User: How does an antibody grip a surface that mixes exposed aromatic and aliphatic side chains with charges of both signs? That is the problem posed by this site on a RES domain-containing protein from Chitinophaga.

Target sequence: MLLYRLCTKEWQDDLIGDSGRQVDNYWTNAGIPCIYLHNSLSKCMIENRVFYRLGEISQNMVMVEYEVPENNLRVFREEQLPEDWRNDKDPSIARNFGTRQLVAGETFLLAFPSVTMRDDELIYIINPIHPLMKEVRIIRSFYPLRMEVRSRQYHV

Starting antibody Fv: VH: QVQLQQPGAELVKPGASVKMSCKASGYDITKQIMTWVKQRPGQGLEWIGDIFLFFDFINYNEKFKSKATLTVDTSSSTAYMQLRSLTSEDSAVYYCARDYPIPGGPPYGMDYWGQGTSVTVSS VL: DIVLTQSPVSLAVSLGQRATISCRASESLSLGRFDWLYWYQQKPGQAPKLLIYRASSLASGIPARFSGSGSRTDFTLTIHPVEADDVATYYCQQGDSIPLTFGGGTKLEIK

Structure prediction before any mutation:
Amino acid sequence: MLLYRLCTKEWQDDLIGDSGRQVDNYWTNAGIPCIYLHNSLSKCMIENRVFYRLGEISQNMVMVEYEVPENNLRVFREEQLPEDWRNDKDPSIARNFGTRQLVAGETFLLAFPSVTMRDDELIYIINPIHPLMKEVRIIRSFYPLRMEVRSRQYHV
Amino acid sequence: QVQLQQPGAELVKPGASVKMSCKASGYDITKQIMTWVKQRPGQGLEWIGDIFLFFDFINYNEKFKSKATLTVDTSSSTAYMQLRSLTSEDSAVYYCARDYPIPGGPPYGMDYWGQGTSVTVSS
Amino acid sequence: DIVLTQSPVSLAVSLGQRATISCRASESLSLGRFDWLYWYQQKPGQAPKLLIYRASSLASGIPARFSGSGSRTDFTLTIHPVEADDVATYYCQQGDSIPLTFGGGTKLEIK
């Protein structure tokens, strides 16, 4: 399947998850190797809007397109998640859950509900220590086009 | 304990520049958004722009793009805003504020503010 | 630019009563699950203080007598019961698109 990541040029070739270990993320603690991906260009831009705020996108930012195998995918729906996982006051609930799934090493591609999007939209997380990682390919990296998230329209 | 410390007042001449500081403590200034806001007496709040070093972005309100320059000195945990070509319309209180994004999660808004720097432009 | 129109410009409310402040956006602020509308309190001589984020979520350390409601273009901040410490100017702010914009403010006074 094709998945997308918005990142700085420094991280555009990252296949070991070093960029994911640099900070805490919604589903993973800092220090855990991972790659966060989205299933469309537009969703990728919306999910990252807090970092570029629908204005000028840094010339250091690139969109990276990955080809990812689907034969070891675990989708977590809301009923399979810890109680109160959306709690803004305790972000450790979601972070600890997602971290446990990655550290276990059994699942290559995890999918969790998007916090921001509706209608069962998913965020995908690659486990880079899984053997299927060697089947992942970077197809291309390109400068993201200006997008207007407010209207949910993206101009190519 | 998150704190943003700003100098209280600056008196400057028309046409000059001023560079004001916002010293952050209690968190890593490189991993969160620093936002700048203007408030003139008797008028509302205006967003000037923001800076986020971890993702290497700076955003400006187009109105302030030729007026303001935002920088961060990571060694001192201090954000700076420089205003140039000052006029009486630049006399205002200028706030810095932290915005706390979590990648893959929702933003919380500007949850911590400095006490503001009062800039007075007078001849 | 998204224009935020607050009403009333000022109001006076007796202690223990309800204060209601309106904010209307020139464009919808709904994106995904959230409405990107924020409320701040500013007391004289102080910086703004975050009260409500994403239209209806109470910020950390804010008393439950503050509440936010509304969606899309029409939003409301409610204070009940009003206390003497609530004398301030209240601002709405949209976080949907740049430039980020604020409402004109509403001054609350005790009657």

Model: It has to cover the greasy patches without burying charges that have no partner. Every structure and binding outcome here is computed, not measured. Numbering runs sequentially along each chain, not by an antibody scheme.

User: The first round is light-chain E27G, in CDR-L1, where the glutamate grazes target R150. Is it likely to make the antibody stickier?

Model: No, binding is likely unchanged, so the starting design remains the running best. Glycine makes no steady contact, and the glancing charge pair probably contributes little.

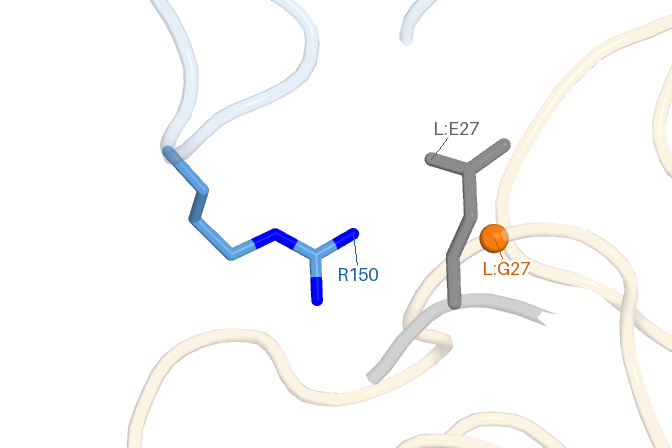
Light-chain E27G near target R150, with the old side chain gray, the new one orange and target residues blue. Throughout, dashed lines are the polar contacts of just the one model drawn; the text follows the consensus of the predictions, so the two can differ.

User: Heavy-chain F57, in CDR-H2, rests on target F51 and Y52. I'm worried F57I might wreck binding. Should I be?

Model: No, it seems to leave predicted binding alone, and is not kept. Isoleucine lies against target F51 and M61, suggesting that a nonpolar side chain can serve without a ring.

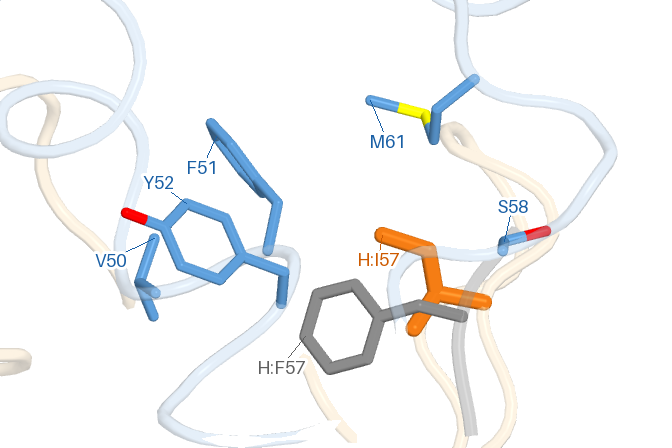
Heavy-chain F57I beside target F51, Y52 and M61.

User: Heavy-chain I102, in CDR-H3, contacts target N25 and Y26, and light-chain L100, in CDR-L3, contacts target R53. Would heavy-chain I102L + light-chain L100Q hurt?

Model: Yes, the pair is predicted to hurt and is dropped. The complex has no reliable modelled arrangement, so contacts offer no explanation, and neither change can be singled out.

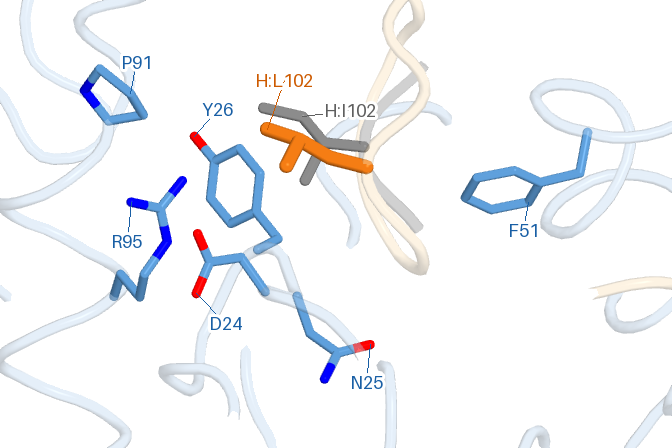
Heavy-chain I102L near target N25, Y26 and P91.

User: Light-chain D96, in CDR-L3, only brushes target R49 and L54. Does D96L give better affinity than the running best?

Model: Yes, better predicted affinity, and it becomes the running best. The leucine's backbone hydrogen-bonds to target R49. Light-chain L31 gains target V50, while CDR-H2 trades some contacts with target F51 for Y52 and R53. Perhaps the aspartate was costly to shield from water without a firm salt bridge.

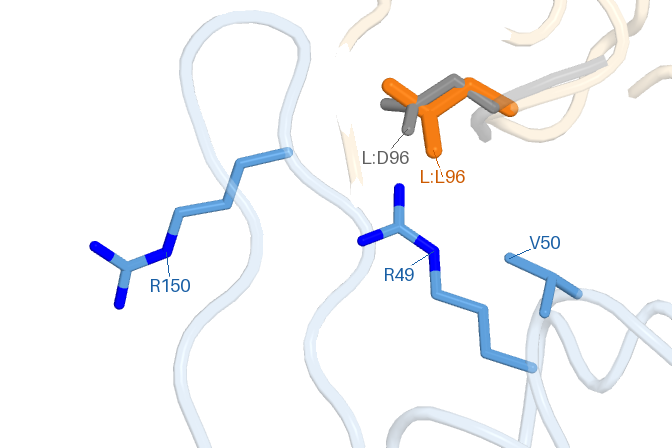
Light-chain D96L beside target R49, V50 and R150.

User: Light-chain S60, in CDR-L2, just reaches target K89. Is it true that S60R would leave binding unaffected?

Model: No, predicted binding drops, so serine stays. The arginine finds no stable partner, and its positive charge may be unwelcome near the lysine.

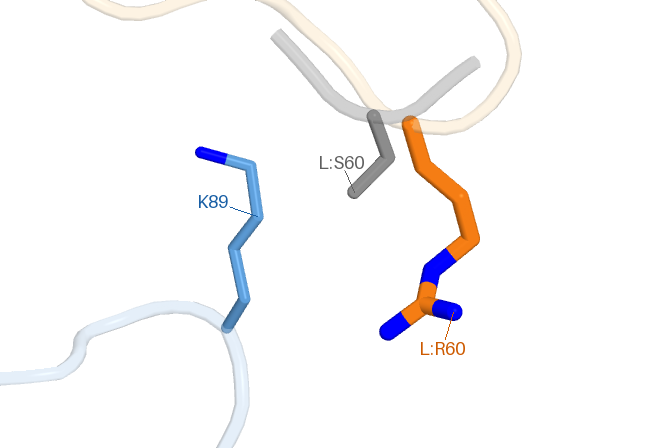
Light-chain S60R near target K89.

User: Heavy-chain F57 now lies against target Y52 and L54. How should F57Y rank against the running best?

Model: Below it in predicted binding, so it is set aside. Tyrosine keeps target L54 and hydrogen-bonds to the backbone of R53, but loses Y52. Since isoleucine is tolerated, the likely problem is accommodating a hydroxyl among nonpolar neighbours.

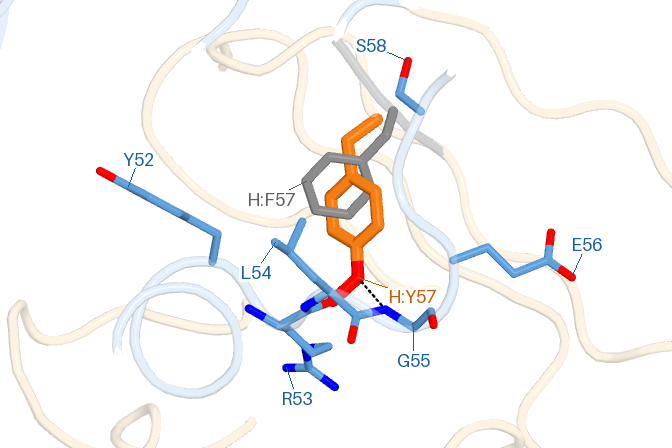
Heavy-chain F57Y beside target Y52, R53 and L54.

User: Heavy-chain G104, in CDR-H3, skims target Y26, F51, Y52 and V115, while heavy-chain F57 still contacts Y52 and L54. Is heavy-chain F57I + G104Y likely to be stickier?

Model: Yes, likely far stickier, and both changes enter the running best. The tyrosine nestles against target N25, Y36, H38 and I123, and heavy-chain I102 gains target P91. The isoleucine at 57 hardly touches its neighbours. Because F57I alone is neutral in an earlier background, the gain probably comes from the tyrosine filling space that glycine leaves empty.

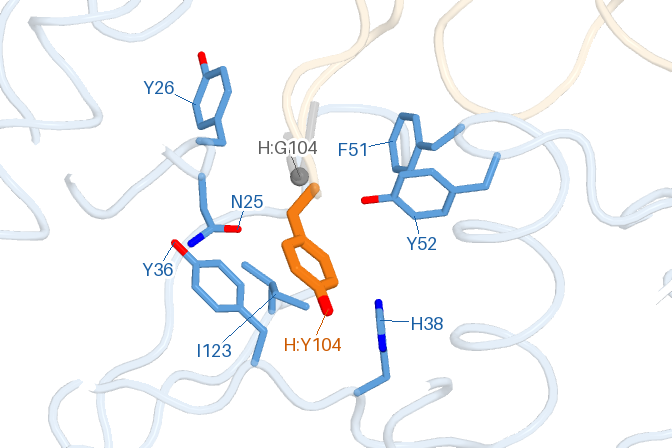
Heavy-chain G104Y among target N25, Y36, H38 and I123.

User: Heavy-chain F54, in CDR-H2, covers target Q22 and V23. Should I worry about F54Y?

Model: No, predicted binding holds level, and phenylalanine stays. Tyrosine covers the same residues, so the ring seems to do the work while the hydroxyl adds little.

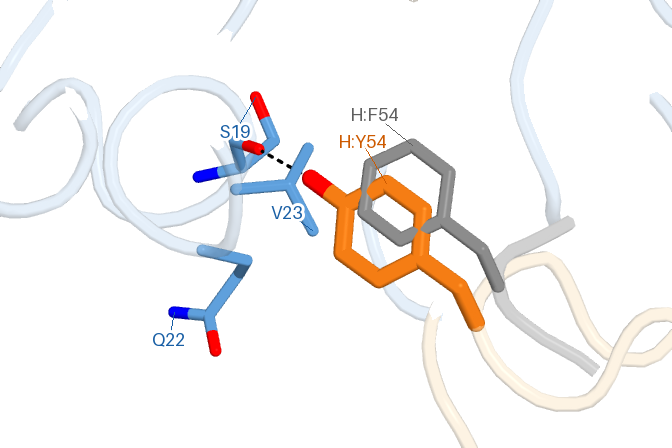
Heavy-chain F54Y beside target Q22 and V23.

User: Its neighbour, heavy-chain F55, leans on target Y52. Would F55Y hurt?

Model: No, likely no real effect, and it is not adopted in this round. The ring still meets target Y52. Heavy-chain P101 and P103 gain target F51 while light-chain S97 loses a hydrogen bond to target R49, shifts that may cancel.

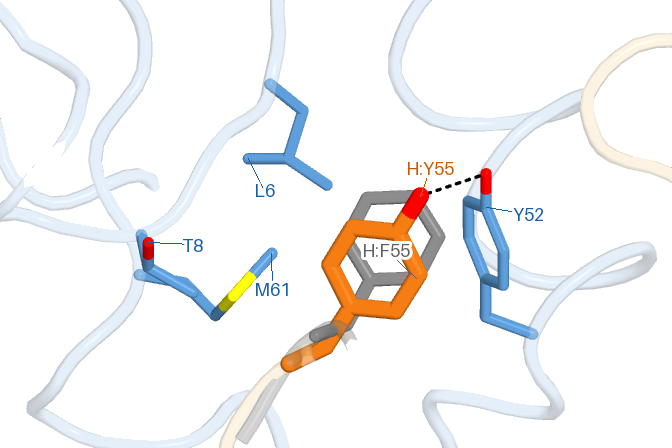
Heavy-chain F55Y near target T8, Y52 and M61.

User: Heavy-chain G105, in CDR-H3, grazes target Y26, F51 and V115. Light-chain R33, in CDR-L1, contacts target T116, M117 and the like-charged R86, with a backbone hydrogen bond to T116 and a salt bridge to D119. Does heavy-chain G105Y + light-chain R33W improve affinity?

Model: No, predicted affinity is poorer, and both are discarded. Tyrosine contacts target Y26 and V115 and hydrogen-bonds to D88. Tryptophan keeps the backbone bond and lies along target T116 to R118, but cannot form the salt bridge. Heavy-chain I102 and P106 lose target Y26, and light-chain Y53 loses its bond to target D88. The new contacts may displace better ones, though either change could be responsible.

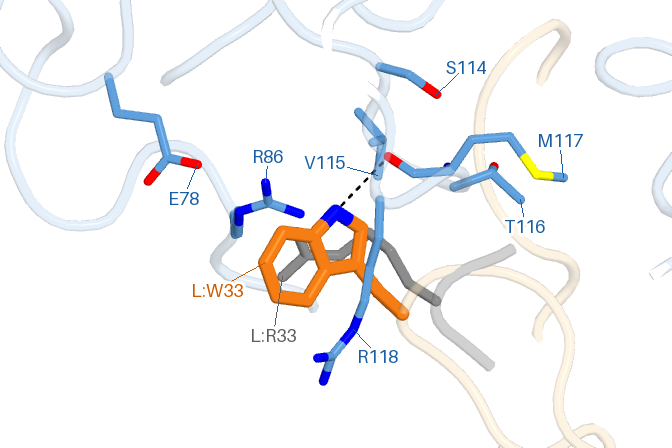
Light-chain R33W near target R86, T116, M117 and R118.

User: Heavy-chain P101, in CDR-H3, makes only faint contact with target F51. Would P101F leave binding unaffected?

Model: No, predicted binding rises, making this the running best. The contacts don't explain it: phenylalanine has no consistent partner here, and hydrogen bonds to target N60 and R49 disappear elsewhere. Replacing proline might let the loop settle differently.

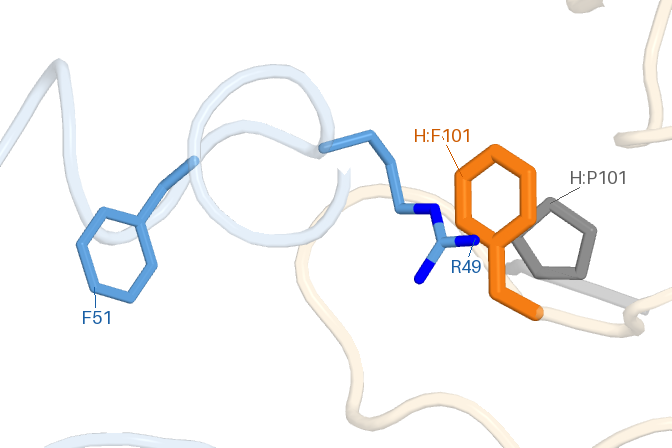
Heavy-chain P101F near target R49 and F51.

User: Heavy-chain D99, in CDR-H3, forms a salt bridge with target R53. Where should D99E rank?

Model: Level with the running best in predicted binding, so aspartate stays. Glutamate keeps the bridge, suggesting that the exact length of the acid matters little.

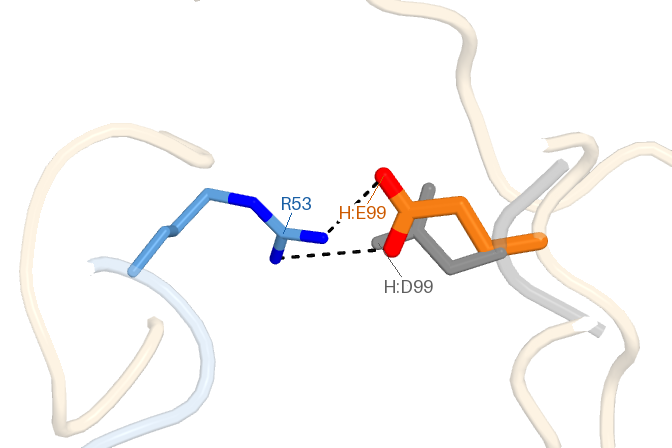
Heavy-chain D99E beside target R53.

User: Heavy-chain G105 now skims target Y26, V115 and T116. Light-chain R33 lies along target T116 to R118, bonded to the T116 backbone and close to R86. Is heavy-chain G105T + light-chain R33L likely to be stickier?

Model: No, likely far less sticky, and neither is kept. Threonine contacts target Y26, while leucine meets R86 and V115, its backbone bond moving to V115. Heavy-chain I102 loses target Y26 and P91, and heavy-chain Y108 stops resting on target D88. Both loops may be displaced, and the blame cannot be divided.

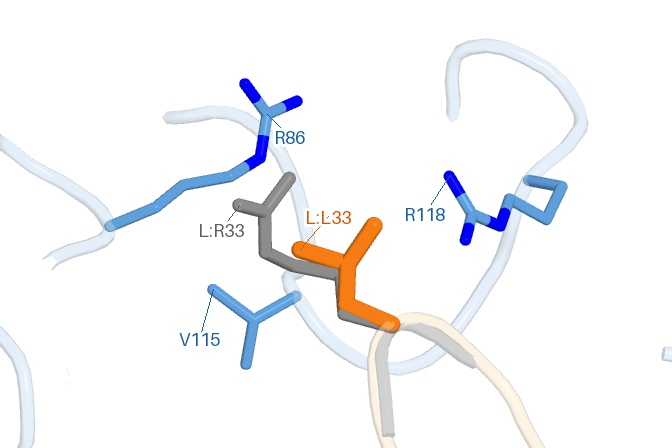
Light-chain R33L near target R86, V115 and R118, with the old binder laid onto the new pose.

User: Heavy-chain F55 now contacts target T8 and M61, heavy-chain P103 shares a backbone hydrogen bond with target Y26, and light-chain I98, in CDR-L3, rests on target R53 and L54. Might heavy-chain F55Y + heavy-chain P103L + light-chain I98A wreck binding?

Model: No, the combination should enhance predicted binding, and all three join the running best. Tyrosine adds target F51 and a backbone hydrogen bond to N60. Leucine keeps the Y26 bond and reaches target V23 and F51, while alanine pairs backbone to backbone with target R53. Heavy-chain F52 and N59 also engage target F51, so enclosing that ring more fully may be the benefit. F55Y alone is neutral in an earlier background, but no single change can take the credit.

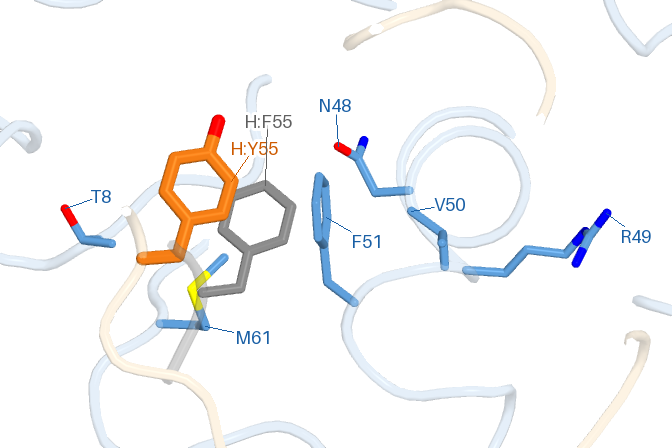
Heavy-chain F55Y near target T8, F51 and M61.

User: In CDR-H3, D99 bridges to target R53, F101 now sits on target V50 and F51, and P106 on target Y26 and V115. Would heavy-chain D99L + F101L + P106S hurt?

Model: Yes, it is predicted to hurt, so the running best stands. Leucine at 99 scarcely reaches target R53, leucine at 101 keeps only V50, and serine swaps proline's contacts for a hydrogen bond to target T116. Losing a salt bridge and nonpolar contact together plausibly explains the drop.

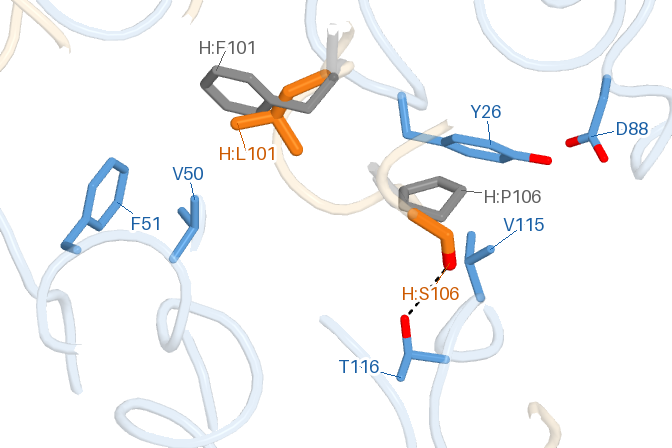
Heavy-chain P106S and F101L near target Y26, V50, F51, V115 and T116.

User: Heavy-chain G105 lightly touches target Y26. Does G105F give better affinity than the running best?

Model: No, far poorer predicted affinity, so glycine stays. The ring contacts target Y26, D88 and V115, but heavy-chain I102 and P106 both lose Y26. Heavy-chain I102 also loses it in the variants with tyrosine or threonine here, suggesting that a side chain at 105 crowds the loop or disturbs a turn that needs glycine.

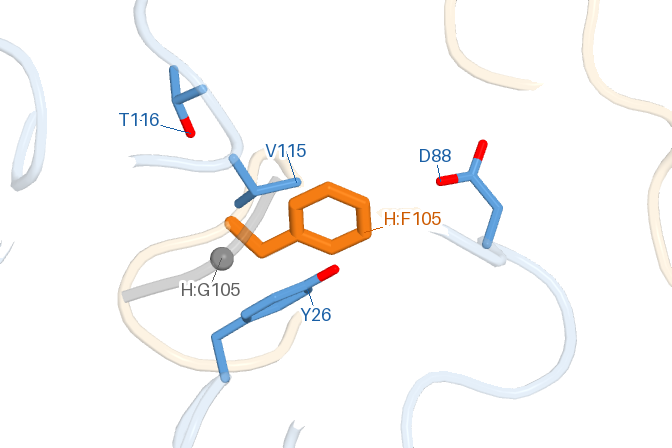
Heavy-chain G105F beside target Y26, D88 and V115.

User: Which design is best overall, and what does this target want?

Model: The best carries heavy-chain F55Y + F57I + P101F + P103L + G104Y and light-chain D96L + I98A. It has a confidently modelled interface and is predicted to bind far better than the start.

Final sequences: VH: QVQLQQPGAELVKPGASVKMSCKASGYDITKQIMTWVKQRPGQGLEWIGDIFLFYDIINYNEKFKSKATLTVDTSSSTAYMQLRSLTSEDSAVYYCARDYFILYGPPYGMDYWGQGTSVTVSS VL: DIVLTQSPVSLAVSLGQRATISCRASESLSLGRFDWLYWYQQKPGQAPKLLIYRASSLASGIPARFSGSGSRTDFTLTIHPVEADDVATYYCQQGLSAPLTFGGGTKLEIK

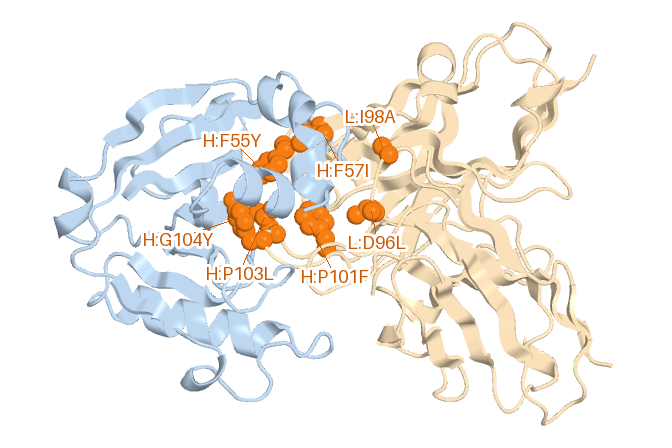
The whole final complex, with the target pale blue, the antibody pale orange and side chains that differ from the start as orange spheres.

The predictions favor nonpolar cover around target F51, supplied by heavy-chain F52, Y55, I57, F101 and L103. They favor tyrosine at heavy-chain 104, against target N25, Y36 and I123, with heavy-chain I102 and P106 holding target Y26. Either phenylalanine or tyrosine serves at heavy-chain 54, and leucine beats aspartate at light-chain 96.

The favored design also pairs its charges. Target R53 meets heavy-chain D50 and an acid at heavy-chain 99. Target D88 meets light-chain R54, light-chain Y53 and heavy-chain Y108. Light-chain R33 follows the target's T116 loop and bridges to D119, though it is never changed alone.

The predictions argue against tyrosine at heavy-chain 57, arginine at light-chain 60 and, above all, bulk at heavy-chain 105, where new contacts appear to come at the expense of the loop's hold on target Y26.